The starting design was a 65-residue minibinder that laid two helices against a largely helical face of an amino acid decarboxylase from Lacticaseibacillus rhamnosus.

Target sequence: MSDYPVPTYTTTVTQSDVTLIATVTVIGRDLLITITGGDHPHIGDVLTLTKDQPIQTIRYPSHDNRFHKDDLLALPSAKALQPLLPGSCTILAGLHIDHISKVQIQAALDLSHKLAPELMTWLKHQTFATSRPHYYGPDESPA

Starting binder: SSSSYDADDDESLWDIALDIVEEVYEEYEAAAKRAGLDSEEQLELTARMLRAALKRIDEVFDDDQ

Predicted complex (target, then binder):
Amino acid sequence: MSDYPVPTYTTTVTQSDVTLIATVTVIGRDLLITITGGDHPHIGDVLTLTKDQPIQTIRYPSHDNRFHKDDLLALPSAKALQPLLPGSCTILAGLHIDHISKVQIQAALDLSHKLAPELMTWLKHQTFATSRPHYYGPDESPA
Amino acid sequence: SSSSYDADDDESLWDIALDIVEEVYEEYEAAAKRAGLDSEEQLELTARMLRAALKRIDEVFDDDQ
């Protein structure tokens, strides 16, 4: 049976007035994921991966010759999803909280870890179509 | 922009925290490579890495006196 996955999935996790929002958009067999939060969510980083390719990261400039490191918020999810990926995956990450406190920092990091099993569980329950039915044939009888 | 970062500590705290997280994660990933952990073992390791990073953040930020 060849079912298409839900085109979009969103999950939200909240702790100590910090909220992270993960949104998955399915594009064929590929995943586009955003992990954002805070007062001014943004895209600080891009992670790319496939089941068989290592996670690669592009970090955008921030201040003082520094780069955004919000990819570290996405890394637990990237690791959890990687063995389950049906195709390519791109994760965009960015959190910004004005005057962030120690408690909020700890919450953001803890929440980044809590997202991973939710995304993994969602992905495990999806079924992805193969490309052309040349290989399987359920869309073209009797291929 | 190049505003006065010495006077604005809140972005500096996030930057410091993520520097700590990066350092801890690099240590754990190097250990995982040496041990040859599979993907599921690496997921469990990721949980331990985060807790180690949170502990170090707590230690670094616990003395604001």

On the binder's first helix, W14 sat in a hydrophobic pocket, while D15, D19, E22 and E29 paired with the target's arginines and lysines. The second helix added nonpolar contacts through L50, L54, I57 and F61. All structures and outcomes here were computed rather than measured, so real binding may differ. Each variant was built on and compared with the best design so far, called the reference.

## Variant 1: W14D/F61E

Binder W14 nestled among target L73, L95, I100, I105 and A108, and binder F61 lay against target K102 and I105. With W14D/F61E in place, predicted binding fell. The binder shifted, its D14 reaching only target I100 and I105, and its E61 only target K102. Acids probably made poor substitutes for aromatic rings on this greasy surface.

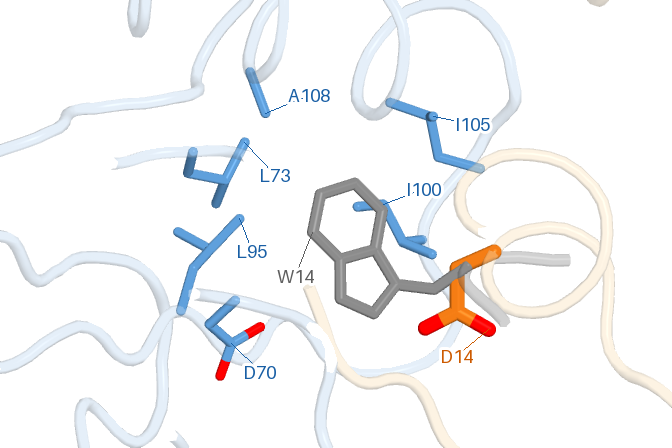
W14D, with the old side chain in gray, the new one in orange, and target residues including L73, L95, I100 and I105 in blue. These views use one predicted model apiece and draw its polar contacts as dashes; the text follows the consensus of the predictions, so the two can differ.

## Variant 2: L18K/Q42Y

Binder L18 rested on target K69 and L72, while binder Q42 had no steady partner. With L18K/Q42Y present, the binder's modelled hold loosened. The new lysine formed a salt bridge with target D70 but left L72, and the tyrosine met target K79. The added charge pair may not have repaid the lost hydrophobic contact.

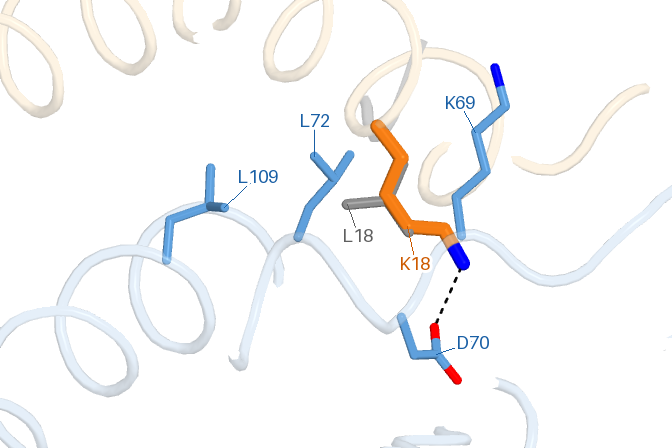
L18K beside target K69, D70, L72 and L109.

## Variant 3: S39I/L50D

Binder S39 made no lasting contact, whereas binder L50 touched target L109 and H113. After S39I/L50D, the complex was expected to form less readily. The isoleucine found no partner, and the aspartate kept only target H113. Placing an acid near target D110 while giving up nonpolar contact was a plausible cost.

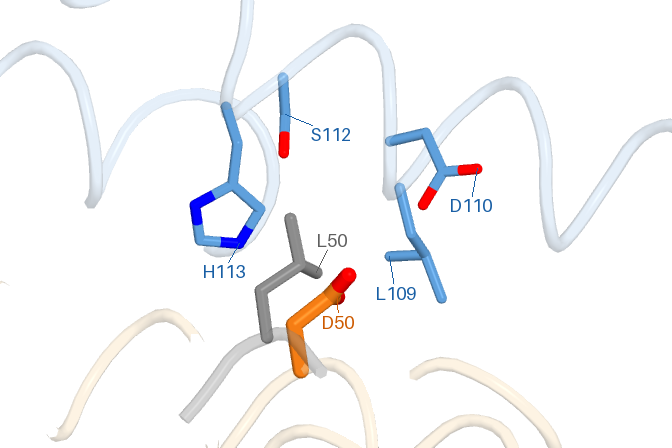
L50D beside target L109, D110, S112 and H113.

## Variant 4: L18Y/I57V

Binder L18 contacted target K69 and L72, and binder I57 leaned on target I105. Predicted binding for L18Y/I57V showed a loss relative to the reference. The tyrosine added contacts with target D70 and L73, but binder W14 lost its own contact with that leucine. The shorter valine left target I105 and only grazed L109. Either disturbance could have outweighed the additions.

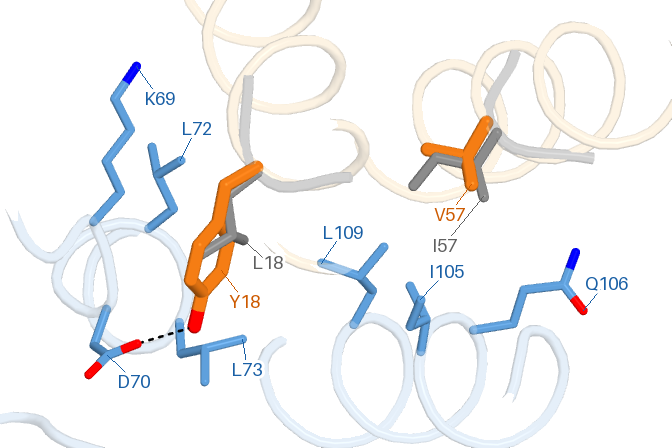
L18Y/I57V among target residues including K69, D70, L73, I105 and L109.

## Variant 5: D19E/L50K

Binder D19 formed salt bridges with target R66 and K69, and binder L50 covered target L109 and H113. D19E/L50K seemed to leave predicted affinity intact, and the reference stayed. The glutamate merely brushed target K69, while the lysine paired with target D110 and still touched H113. A gain at one site may have offset a loss at the other.

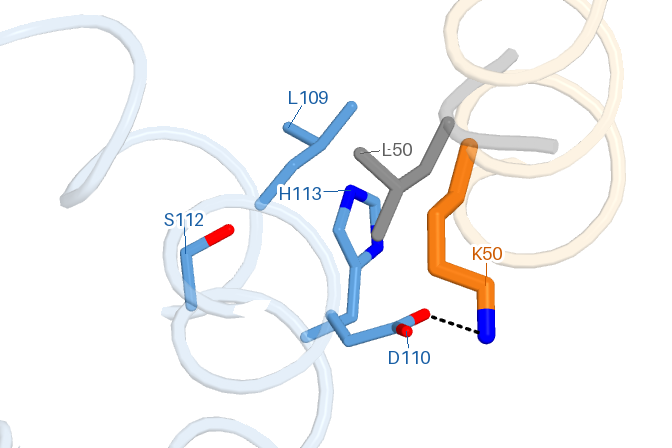
L50K beside target L109, D110, S112 and H113.

## Variant 6: V21Y/E22L

Binder V21 sat against target L72 and L109, and binder E22 bridged target R59 and K69. With V21Y/E22L in place, computed binding stayed about level. The tyrosine kept both leucine contacts and hydrogen-bonded to target H113, while the new leucine lay on target K69 and L72. These contacts perhaps compensated for losing the glutamate's salt bridges and the one from binder D19 to target R66.

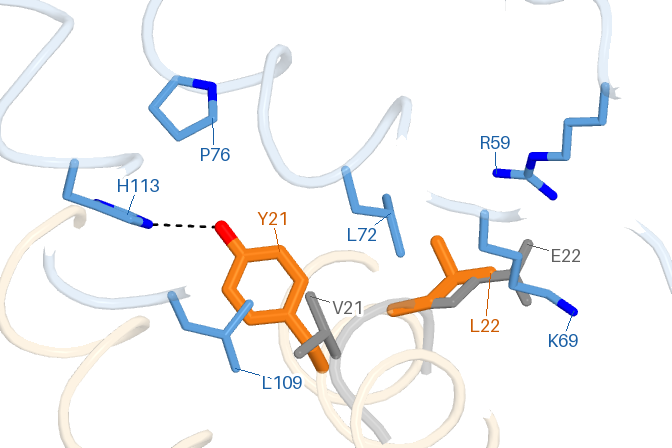
V21Y/E22L with target residues including R59, K69, L72, L109 and H113.

## Variant 7: E22Y/I57W

Binder E22 paired with target R59 and K69, and binder I57 touched target I105. Given E22Y/I57W, the binder's predicted grip loosened sharply. The rings found target L72 and K102, respectively, but position 22's salt bridges vanished, and binder D15, A17 and D19 also lost contacts. The added bulk may have kept the first helix from seating well.

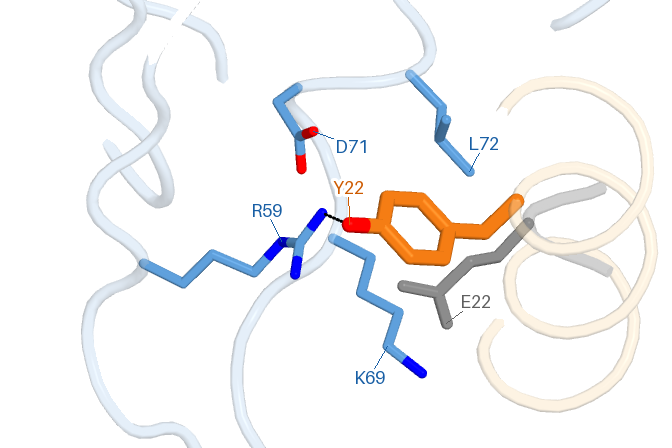
E22Y beside target R59, K69, D71 and L72.

## Variant 8: D19H/Q42F

Binder D19 engaged target R66 and K69, while binder Q42 lacked a regular contact. Once it carried D19H/Q42F, the binder was predicted to bind more loosely. The histidine offered just a hydrogen bond to target K69, and the phenylalanine rested on target K79. Removing negative charge beside this basic patch was a likely penalty.

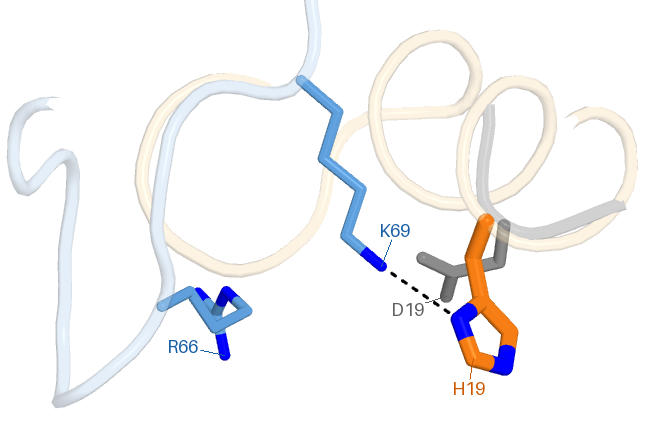
D19H beside target R66 and K69.

## Variant 9: A47S/L54V

Binder A47 skimmed target H113, and binder L54 lay on target Q106 and L109. After A47S/L54V, the complex was expected to form about as readily. The serine had no stable contact, and the valine retained only target Q106. Position 54's contact with target L109 apparently mattered little here.

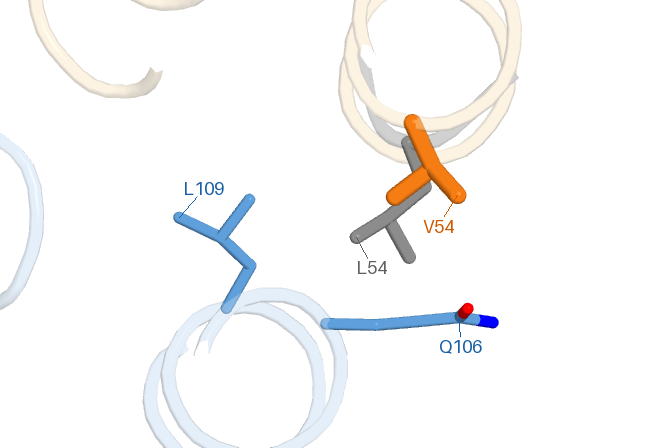
L54V beside target Q106 and L109.

## Variant 10: D19W/E22W

Together, binder D19 and E22 formed salt bridges with target R59, R66 and K69. Computed binding for D19W/E22W showed a large loss against the reference. The binder could not be placed reliably, so no new contacts could be read. Two bulky, neutral rings presumably fitted the charged patch poorly.

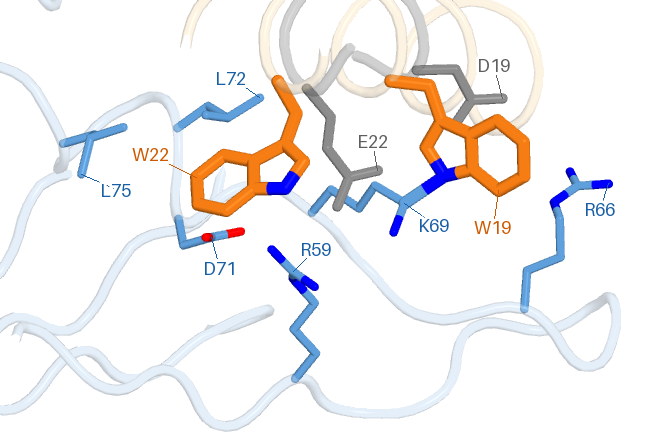
D19W/E22W with target residues including R59, R66, K69 and L72.

## Variant 11: D10Q/E22R

Binder D10 hydrogen-bonded to target H99, and binder E22 paired with target R59 and K69. D10Q/E22R seemed to diminish modelled affinity. The glutamine had no steady partner, the arginine settled on target L72, and binder D15 and D19 lost contacts with target R66. Reversing a charge beside these basic residues probably unsettled the neighboring pairs.

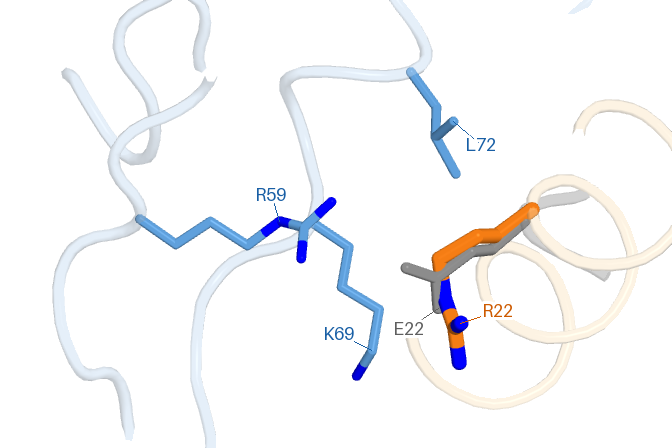
E22R beside target R59, K69 and L72.

## Variant 12: Y5K/L54K

Binder Y5 sat in a loop with no consistent target contact, while binder L54 touched target Q106 and L109. With Y5K/L54K in place, predicted binding rose, and this variant replaced the starting design as the reference.

Binder K54 kept both neighbors and added a salt bridge to target D110. Lysine likely suited the site because its long carbon chain can pack like leucine while its tip reaches an acid. Elsewhere, binder S39 gained target A80, L84 and M120, although binder D58 lost its salt bridge to target K102. Binder K5 found no partner, but the two changes were not tested separately.

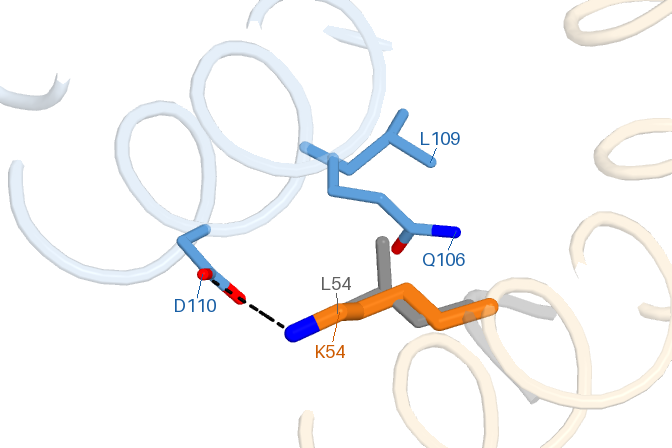
L54K beside target Q106, L109 and D110.

## Variant 13: K5Y/Y25D

Binder K5 was unengaged, and binder Y25 rested on target L75. With K5Y/Y25D present, the binder's modelled hold tightened. This became the reference, carrying L54K forward and restoring the original tyrosine at position 5, still without a steady contact.

Binder D25 stayed against target L75 and formed a salt bridge with target K79. Binder R34 now hydrogen-bonded to target Q82 and lay against that same lysine despite their like charges. The extra acid may have made this approach easier, though Y25D was never tried alone.

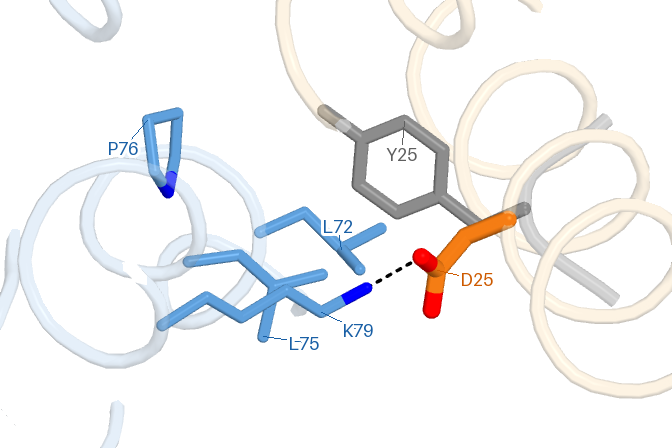
Y25D beside target L72, L75, P76 and K79.

## Variant 14: D10G/S39G

Binder D10 hydrogen-bonded to target H99, while binder S39 bonded to the backbone of target A80 and touched L84. Once given D10G/S39G, the binder was predicted to bind much as before, and the reference stood. Both glycines made only glancing contacts, suggesting that these hydrogen bonds at the ends of the interface contributed little.

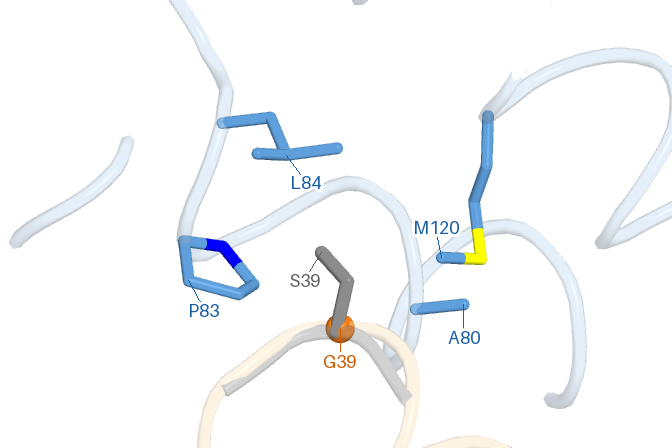
S39G beside target A80, P83, L84 and M120.

## Variant 15: D10G/Q42R

Binder D10 contacted target H99, and binder Q42 by now lay on target K79 and P83. After D10G/Q42R, the complex was expected to form about as readily, so neither change was kept. The glycine had no lasting contact, while the arginine added hydrogen bonds to target Q82 and the backbone of K79. The contacts did not explain why this brought no gain.

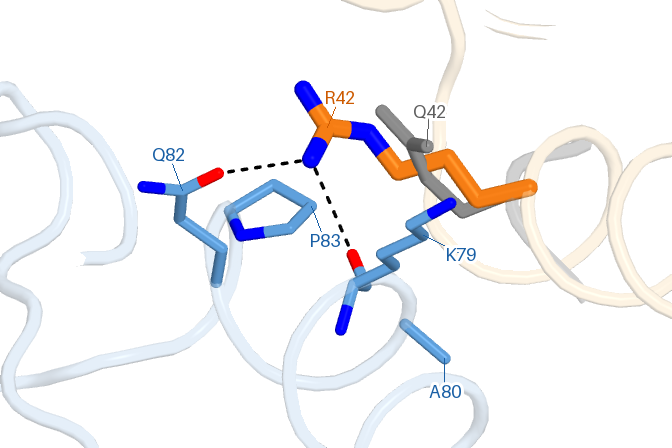
Q42R beside target K79, A80, Q82 and P83.

## Variant 16: V21L/A47V

Binder V21 touched target L72 and L109, and binder A47 sat against target H113. Predicted binding for V21L/A47V was roughly on a par with the reference, which was retained. The leucine kept only target L72, the valine stayed on target H113, and binder D25, R34 and L43 shed contacts. Slightly larger nonpolar side chains appeared tolerable without being useful.

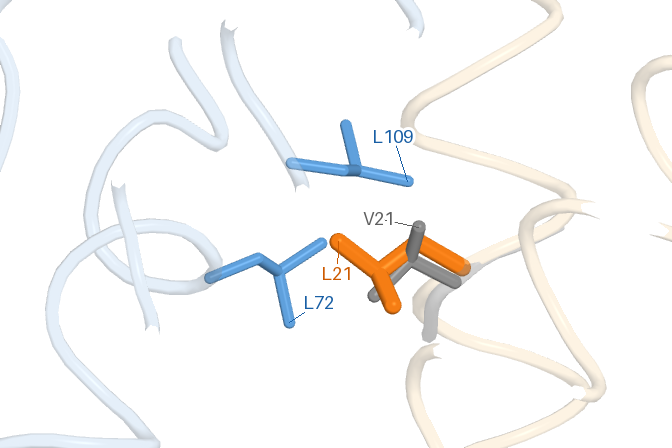
V21L beside target L72 and L109.

## The resulting design

The best design was variant 13, which differed from the start by Y25D/L54K. It was predicted to bind far better than the starting design, with a confidently modelled interface.

Final binder: SSSSYDADDDESLWDIALDIVEEVDEEYEAAAKRAGLDSEEQLELTARMLRAAKKRIDEVFDDDQ

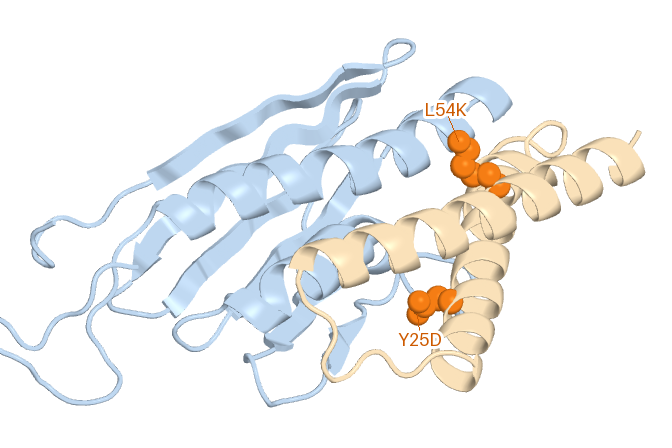
The whole final complex, with the target in pale blue, the binder in pale orange and the side chains changed by Y25D/L54K as orange spheres.

## What this target wants

The predictions favored a hydrophobic core: a large aromatic at binder position 14 for the pocket around target L73, L95 and I105, supported by nonpolar side chains at binder positions 18, 21, 57 and 61. Around that core they favored complementary charges, with acids at binder positions 15, 19 and 22 facing target R59, R66 and K69, acids at 25 and 29 facing target K79, and a lysine at 54 reaching target D110. Binder positions 10, 39 and 47 looked more forgiving, and leucine was tolerated at 22 alongside V21Y.

Because changes came in pairs, the lessons for single positions remained inferences. Still, the predictions argued against charging the binder's core, shrinking or greatly enlarging its I57, placing an acid near target D110, or presenting bulky rings or a positive charge to the target's basic patch around K69.